# Reading a nanobody interface, one variant at a time

The target, a Rap1a immunity protein domain-containing protein from Acetobacteraceae: MRPRTWGAIVAGLWGASTGAGWTAVTEDQFHLRNLGDLVALCSATQSDPLYTAASNFCHGFAVGVVQTMQQEEAARKSRPLFCLPTPMPSRNEAVASFVSWAQANPGQMSQPAPDGLAAYLSQQYPCAGKR

The starting nanobody: QVQLQESGGGLVQAGESLRLSCAASGGTSSIYAMGWFRQAPGKEREFVASIRVITGNTYAMDFVKGRFTISRDNSKNTLYLQMNSLKPEDTAVYYCAASNRVFLTSNRDVYDYWGQGTQVTVSS

Co-folded model of the target and the binder:
């Protein structure tokens, strides 16, 4: 049989596939224009030149959102939006869970980053009293 | 108990305008944000726009920016959504919602009170 059916199949696997399943972090994503930017930062791999910046930004941003939401809840006596478990999952487990959720919910990517993160937290960590 | 009632929905042609109203009654003194959401058939309810009651600050999603304007009449406890340049993809049931929070108002879980919805249908 003729290799033309494909040598190009092999070629397609090598070069064109660099974008399949992973995305390099860009400087613009640190502006957090939407949830998609946050997901990209949280999904950075250790081979990315911006990995340390993206990973620390992801974790710090999530902590800030959680703390701000909890402060508003206490100040206004609001219904909790989520109930964090005790003990907390590790940072890496929580980030992996968030990224997985976001990939399963692509329609959420255009929301503001804090609001999308809060939607994830509400779904992943529901409060026992039901809403 | 806060109660919300939408009105102003209907059938319109593409390019036309509609104004939705939402009358709030009951213990409204604890309401700090209000918003509009919409749900097209077979889709999830999605955020459209919100307003903070005390400051009047508004936020709207990009897909309606420049076309839809949220506003509120404090004296009447009434929320409005002015919808201009309507498109068939704007066809949905529109819901009014209210919250005692001021942050994260595009997240539907922030809202404790919901109206029954009003249908908007935009024909091509």
């Amino acid at each position: 049989m003729r290799p033309r059916t494909w040598g190009a199949i092999v070629a397609g696997l090598w070069g064109a596939s660099t974008g399949a399943g992973w995305t390099a972090v860009t400087e613009d994503q640190f502006h957090l224009r939407n949830l998609g930017d946050l997901v990209a930062l949280c999904s950075a791999t250790q081979s990315d030149p911006l990995y340390t910046a993206a990973s620390n930004f992801c974790h710090g941003f999530a902590v800030g959102v959680v703390q701000t939401m909890q402060q508003e809840e206490a100040a206004r006596k609001s219904r909790p939006l989520f109930c964090l478990p005790t003990p907390m999952p590790s940072r890496n487990e929580a980030v992996a869970s968030f990224v997985s959720w976001a990939q399963a919910n692509p329609g959420q990517m255009s929301q503001p980053a804090p609001d999308g993160l809060a939607a994830y937290l509400s779904q992943q960590y529901p409060c026992a009293g039901k809403r | 108990q806060v109660q919300l009632q939408e009105s102003g929905g209907g059938l319109v042609q593409a390019g036309e305008s509609l104004r939705l109203s939402c009358a709030a009654s009951g213990g409204t003194s604890s309401i700090y944000a209000m918003g509009w959401f919409r749900q097209a058939p077979g889709k999830e309810r999605e955020f459209v726009a919100s307003i903070r009651v005390i400051t009047g600050n508004t936020y709207a999603m990009d897909f309606v920016k420049g076309r839809f304007t949220i506003s509120r009449d404090n004296s009447k406890n009434t929320l409005y959504l002015q919808m201009n340049s309507l498109k068939p993809e704007d066809t949905a049931v529109y819901y009014c919602a209210a919250s005692n929070r001021v942050f994260l108002t595009s997240n539907r879980d922030v809202y404790d009170y919901w109206g029954q919805g009003t249908q908007v249908t935009v024909s091509s």

The binder's CDR3 loop lies against target helices bearing Met69, Glu72, Asp115 and Ala119, and reaches a target loop around Ser78 and Arg79. Numbering is sequential along each chain, rather than by an antibody scheme.

All structures and outcomes here are computed predictions, not laboratory measurements. Each variant changes the binder and is compared with the parent sequence, the best design so far.

## CDR3 along the target's Glu72 to Leu81 stretch

Asn100 hydrogen-bonds to target Ser78. Does changing Asn100 to Leu raise predicted binding? It doesn't; it lowers it sharply. No reliable pose emerges, perhaps because leucine cannot supply that hydrogen bond.

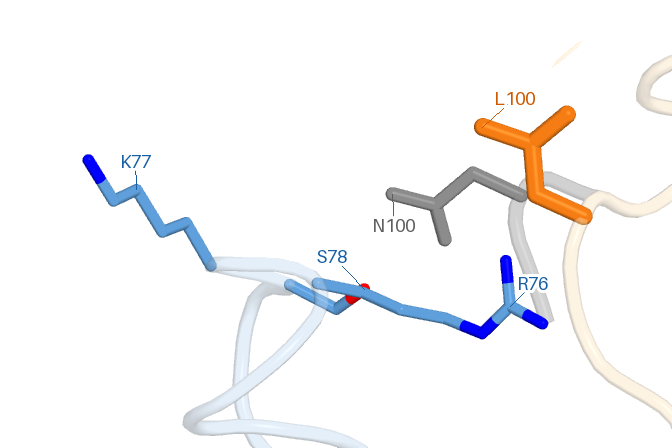
Asn100 to Leu near target Arg76 and Ser78, with the old side chain gray, the new one orange and target residues blue. Only one of the repeated predictions is pictured each time, with dashes for its possible hydrogen bonds; the text goes by what most predictions agree on, which may be fewer bonds.

Arg101 lies against target Glu72, Glu73, Ser78 and Leu81, forming a salt bridge with Glu72 and a hydrogen bond to the Arg79 backbone; Tyr111 grazes target Arg79. How do Arg101 to Val and Tyr111 to Ser together affect the computed favourability of binding? It goes far down, and the binder's placement becomes uncertain. Losing the well-connected arginine is the likelier cause, though the pair cannot prove it.

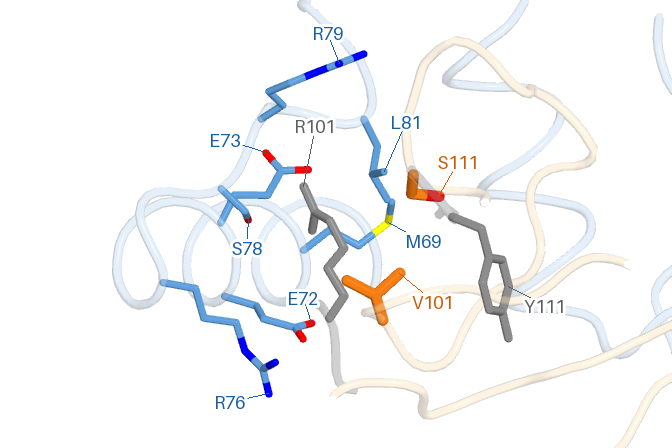
Arg101 to Val and Tyr111 to Ser, with target Glu72, Ser78 and Arg79.

Phe103 rests on target Glu72 and bonds to it through its own backbone. Is Phe103 to Asp bad news for predicted binding? Yes, very bad news. No dependable complex forms, plausibly because aspartate puts negative charge beside the glutamate.

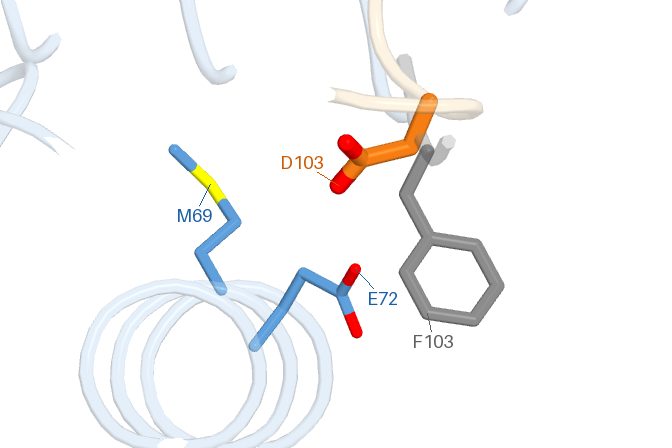
Phe103 to Asp beside target Met69 and Glu72.

Asn100 bonds to target Ser78, and Asp112 forms a salt bridge with target Arg79. Asn100 to Tyr with Asp112 to Trp: good idea or bad idea? Bad idea; predicted binding plunges, leaving no trustworthy pose. Bulky rings replace small polar partners of the target loop, and either could be responsible.

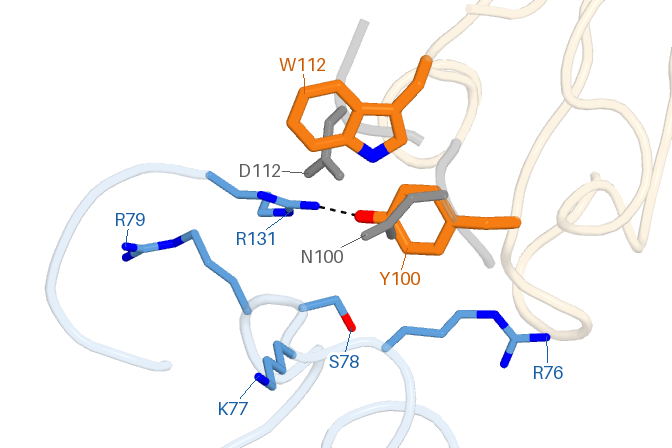
Asn100 to Tyr and Asp112 to Trp near target Ser78 and Arg79.

## CDR3 against the target's helices

Leu104 touches target Met69, Pro114 and Asp115. Should Leu104 to Phe count as a gain-of-binding variant? Yes, it gains predicted binding and becomes the parent sequence. The ring keeps those contacts and adds target Val65, Thr68 and Ala118, apparently filling a largely nonpolar pocket more completely. The gain comes even though binder Arg101 loses its salt bridge with target Glu72.

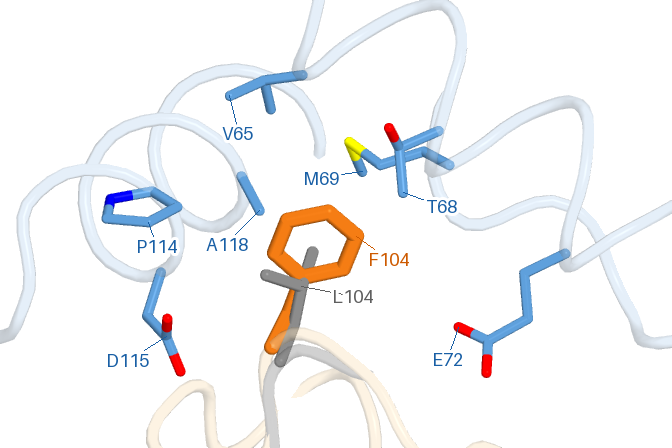
Leu104 to Phe among target Val65, Thr68, Met69, Pro114 and Ala118.

Arg101 now leans on target Glu72 and Leu81 and still bonds to the Arg79 backbone. True or false: Arg101 to Lys would boost predicted affinity. False; it falls steeply. Lysine keeps the backbone bond but moves against target Met69 and Glu73, with its charge near Arg79, while binder Asn100 and Phe103 lose hydrogen bonds. Positive charge alone seems insufficient; arginine's broad, flat tip may matter.

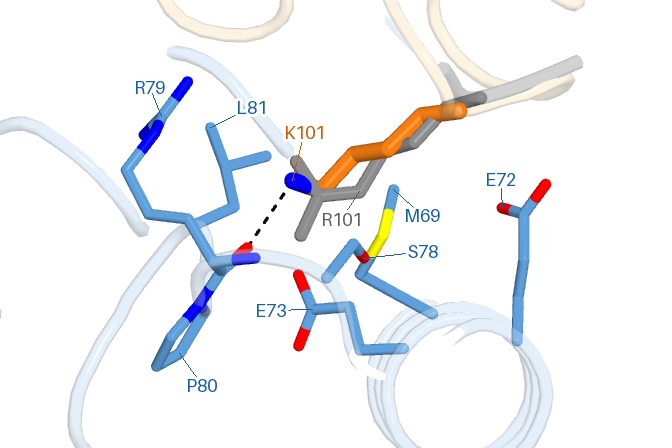
Arg101 to Lys near target Glu72, Glu73, Arg79 and Leu81.

Phe103 touches target Thr68 and Glu72, and Asn107 touches target Ala119. Do Phe103 to Leu and Asn107 to Ala together raise predicted binding? They do, and both join Phe104 in the parent sequence. Leu103 keeps the packing and backbone bond to Glu72, Ala107 still meets Ala119, and binder Arg101 regains contact with target Ser78. Smaller side chains may let CDR3 settle better, but neither change can be credited alone.

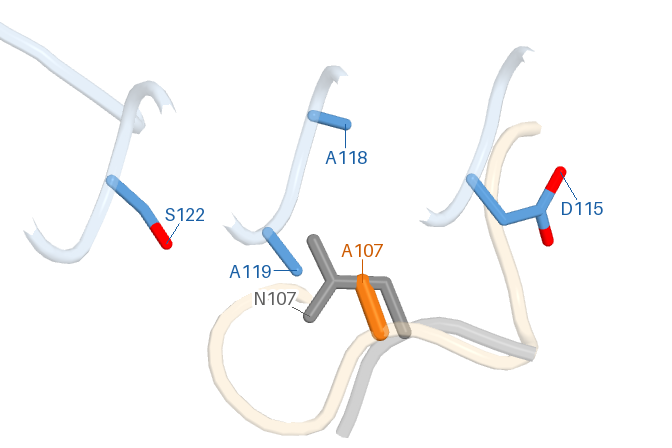
Asn107 to Ala beside target Asp115, Ala118 and Ala119.

Thr105 bonds through its backbone to target Asp115. How does Thr105 to Ser affect the computed favourability of binding? It drops a long way. The binder shifts, Ser105 meets target Ala119 instead, and binder Met61 leaves target Ser110 and Gln111. Threonine's branched side chain may help hold the backbone in its bonding position.

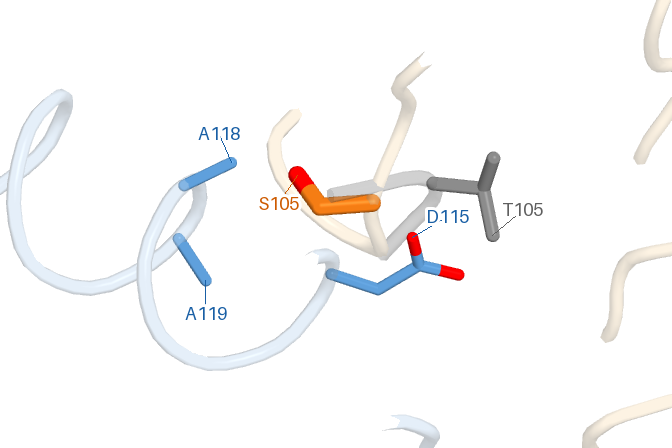
Thr105 to Ser near target Asp115 and Ala119, with the earlier binder overlaid on the variant's pose.

Phe104 fills the pocket between the target's helices, and Ala107 sits on target Ala119. Are Phe104 to Leu and Ala107 to Arg bad news for predicted binding? Yes, very much so. Leu104 retains only target Met69 and Pro114, Arg107 lies over Ala118 and Ala119, and binder Tyr59 and Met61 lose contacts. The earlier comparison at 104 points to an underfilled pocket, though arginine may contribute.

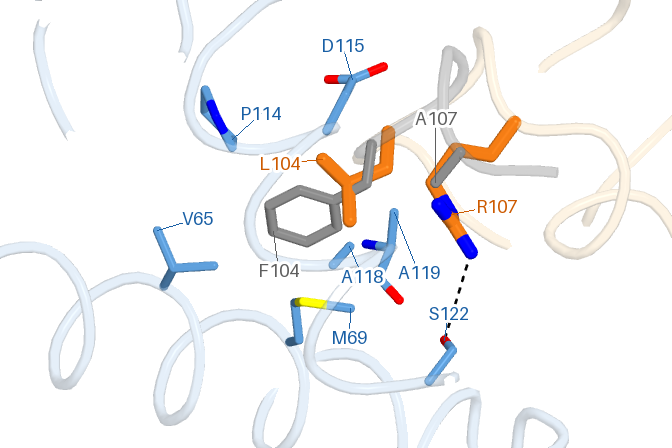
Phe104 to Leu and Ala107 to Arg, with target Met69, Pro114, Ala118 and Ala119.

Leu103 packs and bonds against target Glu72; Asp109 hydrogen-bonds to target Ser122 and pairs with Lys130. Leu103 to Ile with Asp109 to Ser: good idea or bad idea? Bad idea; modelled binding drops heavily. In a shifted pose, Ile103 meets target Pro114 and Ser109 bonds through its backbone to target Arg79. Branching near the backbone at 103 or the missing charge at 109 could be to blame.

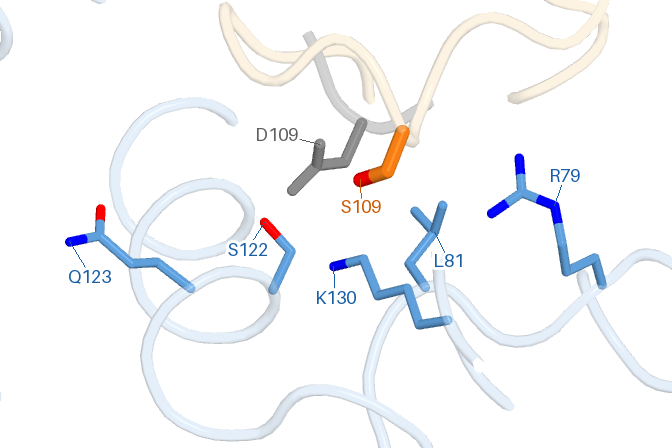
Asp109 to Ser near target Arg79, Ser122 and Lys130.

Phe104 spans the pocket from target Val65 to Ala118. Is Phe104 to Ile a gain-of-binding variant? No, it loses much predicted binding and has no convincing pose. Isoleucine is hydrophobic too, but probably too short and differently shaped to replace the ring.

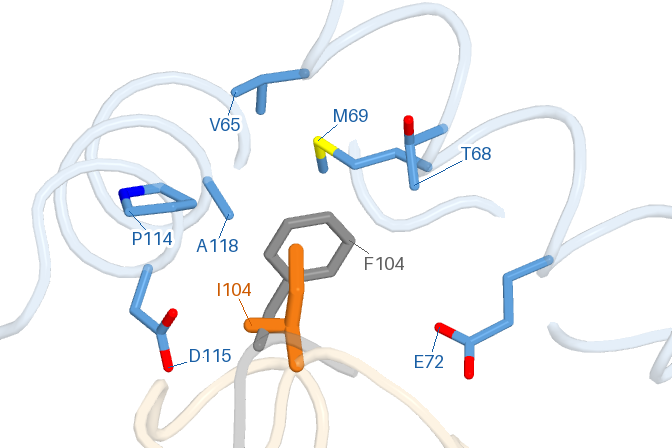
Phe104 to Ile among target Val65, Met69 and Ala118, with the variant overlaid on the earlier pose.

## The pocket and its polar borders

Asn100 bonds to target Ser78 and the Arg76 backbone, while Thr105 bonds to target Asp115. True or false: Asn100 to Asp with Thr105 to Ser would boost predicted affinity. False; it goes far down. Asp100 bonds only to Arg76, through its own backbone, and Ser105 hardly reaches Asp115. Aspartate lacks asparagine's side-chain hydrogen-bond donor, but Ser105 was already costly alone, so aspartate's share is unclear.

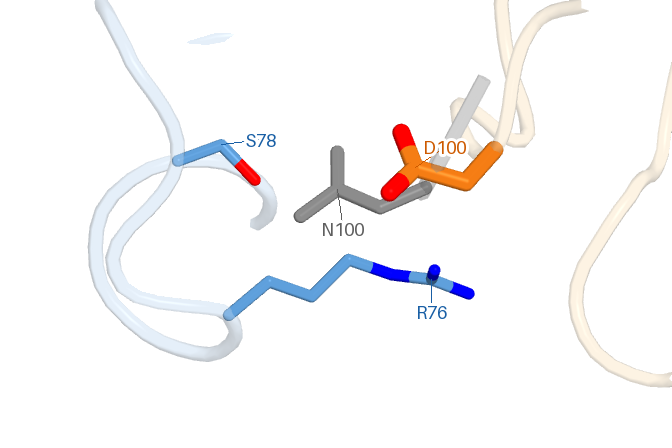
Asn100 to Asp beside target Arg76 and Ser78.

Phe104's pocket contacts include target Thr68. Does Phe104 to Met raise predicted binding? It doesn't; it lowers it greatly. Methionine reaches the same residues except Thr68, and binder Leu103 loses its backbone bond to target Glu72. A flexible chain may brace CDR3 less well than a rigid ring.

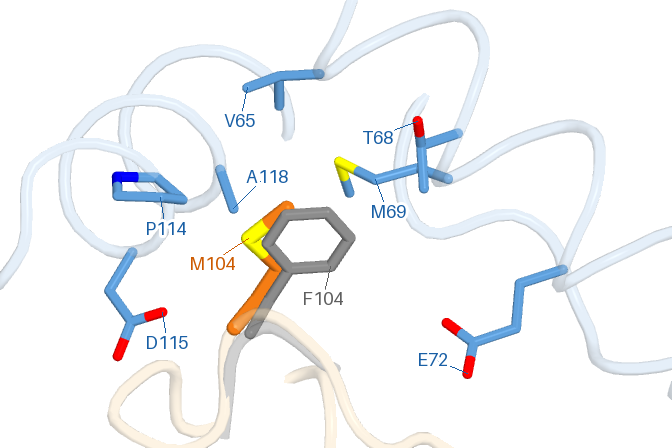
Phe104 to Met among target Val65, Thr68, Met69 and Ala118.

Val102 bonds through its backbone to target Glu72, and Ser106 hydrogen-bonds to target Gln111 and Asp115. How do Val102 to His and Ser106 to Thr affect the computed favourability of binding? It falls markedly. The binder moves, with His102 bonding to target Glu72 and Arg76, and Thr106 to target Gln108. Either larger side chain may have disturbed the fit, and the new bonds apparently do not compensate.

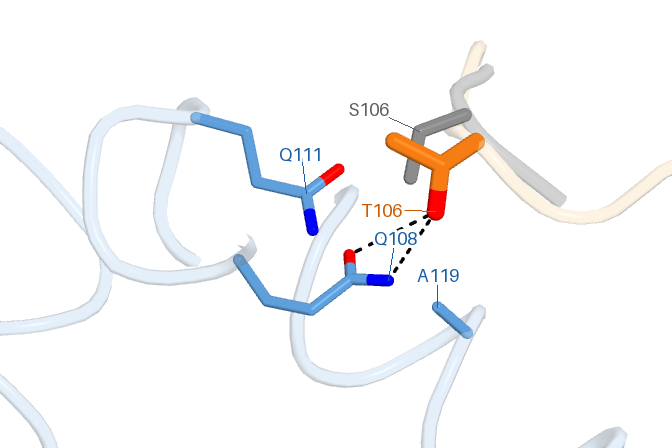
Ser106 to Thr near target Gln108 and Gln111, with the earlier binder overlaid on the variant's pose.

Phe104 occupies the pocket, beside Thr105 and its backbone bond to target Asp115. Are Phe104 to Tyr and Thr105 to Phe bad news for predicted binding? Yes, the loss is large. Phe105 keeps the bond and Tyr104 keeps the pocket contacts except target Thr68, but binder Asn100 and Arg101 let go of target Ser78. The added hydroxyl or the bulk at 105 may displace CDR3.

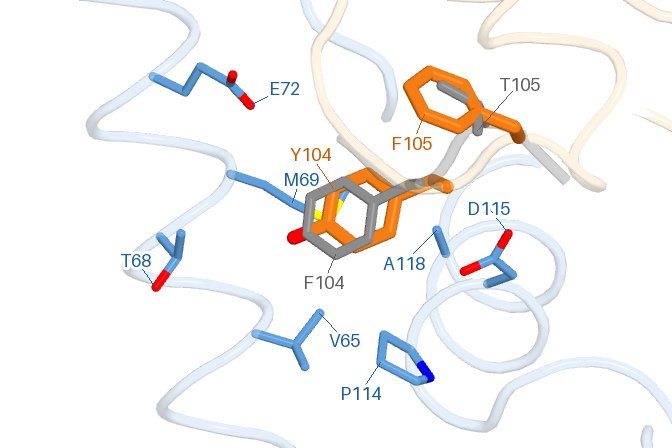
Phe104 to Tyr and Thr105 to Phe, with target Thr68, Met69 and Asp115.

Arg101 touches target Glu72, Ser78 and Leu81 and bonds to the Arg79 backbone; Ala107 meets target Ala119. Arg101 to Tyr with Ala107 to Arg: good idea or bad idea? Bad idea; predicted binding collapses, with no settled pose. Tyrosine probably cannot mimic arginine's bonding, although Arg107 may also hurt.

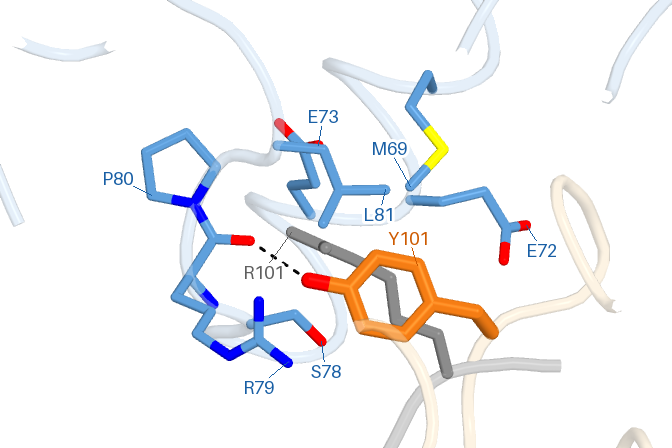
Arg101 to Tyr near target Glu72, Ser78, Arg79 and Leu81.

Leu103 rests on target Glu72, and Asp112 pairs with target Arg79. Do Leu103 to Asn and Asp112 to Gln make a gain-of-binding variant? No, predicted binding is much weaker. Asn103 hydrogen-bonds to Glu72 but no longer packs there, and Gln112 finds no lasting partner. Lost nonpolar packing and a lost salt bridge are both plausible causes.

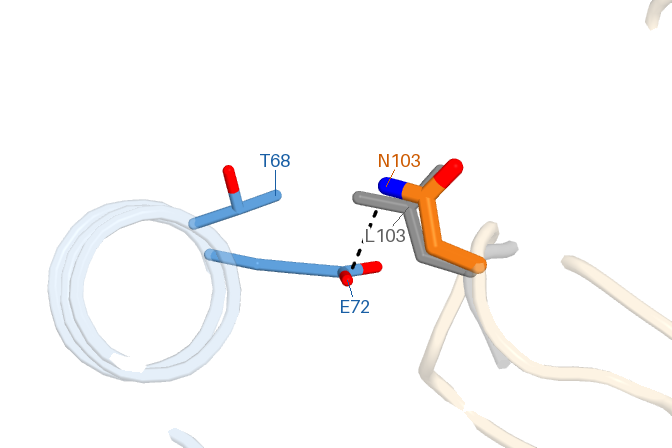
Leu103 to Asn beside target Thr68 and Glu72.

Arg101 stretches between target Glu72 and the loop around Arg79. True or false: Arg101 to Asn would boost predicted affinity. False; it declines severely, and no clear pose remains. Asparagine can hydrogen-bond, but likely lacks the reach.

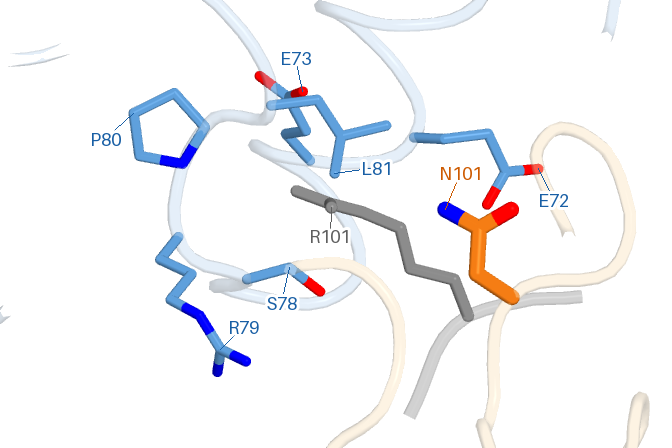
Arg101 to Asn near target Glu72, Arg79 and Leu81.

## What the target wants from a binder

The best design combines Phe103 to Leu, Leu104 to Phe and Asn107 to Ala. It has a confidently modelled interface and is predicted to bind far better than the start.

Its sequence: QVQLQESGGGLVQAGESLRLSCAASGGTSSIYAMGWFRQAPGKEREFVASIRVITGNTYAMDFVKGRFTISRDNSKNTLYLQMNSLKPEDTAVYYCAASNRVLFTSARDVYDYWGQGTQVTVSS

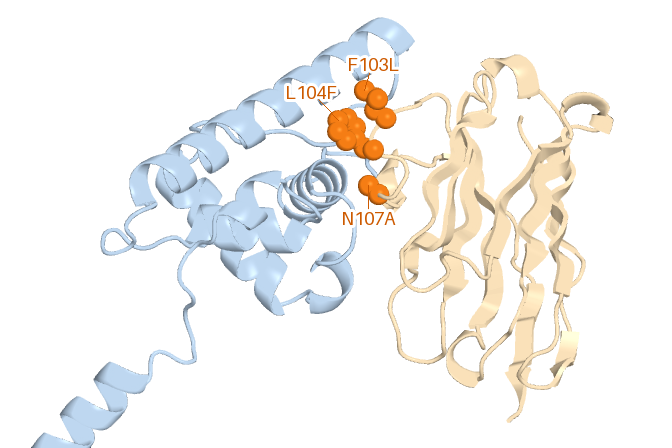
The final complex, with the target pale blue, the binder pale orange and side chains that differ from the start as orange spheres.

The predictions favor phenylalanine at binder position 104, filling the pocket of target Val65, Thr68, Met69, Pro114, Asp115 and Ala118. They favor Asn100 and Arg101 bonding to the target's Arg76 to Arg79 stretch, and Thr105 and Ser106 bonding to target Asp115. Nonpolar Val102 and Leu103 present their backbones to target Glu72, and a small Ala107 fits against target Ala119. Binder Asp109 and Asp112 supply negative charge for target Lys130 and Arg79. The evidence for 102, 106, 107, 109, 112 and leucine at 103 comes only from paired changes.

The predictions disfavor negative charge at 103, nonpolar leucine at 100, and smaller or more flexible side chains at 104. Even conservative swaps, such as lysine at 101 or serine at 105, are costly, suggesting that this site asks for precise shape as well as matching chemistry.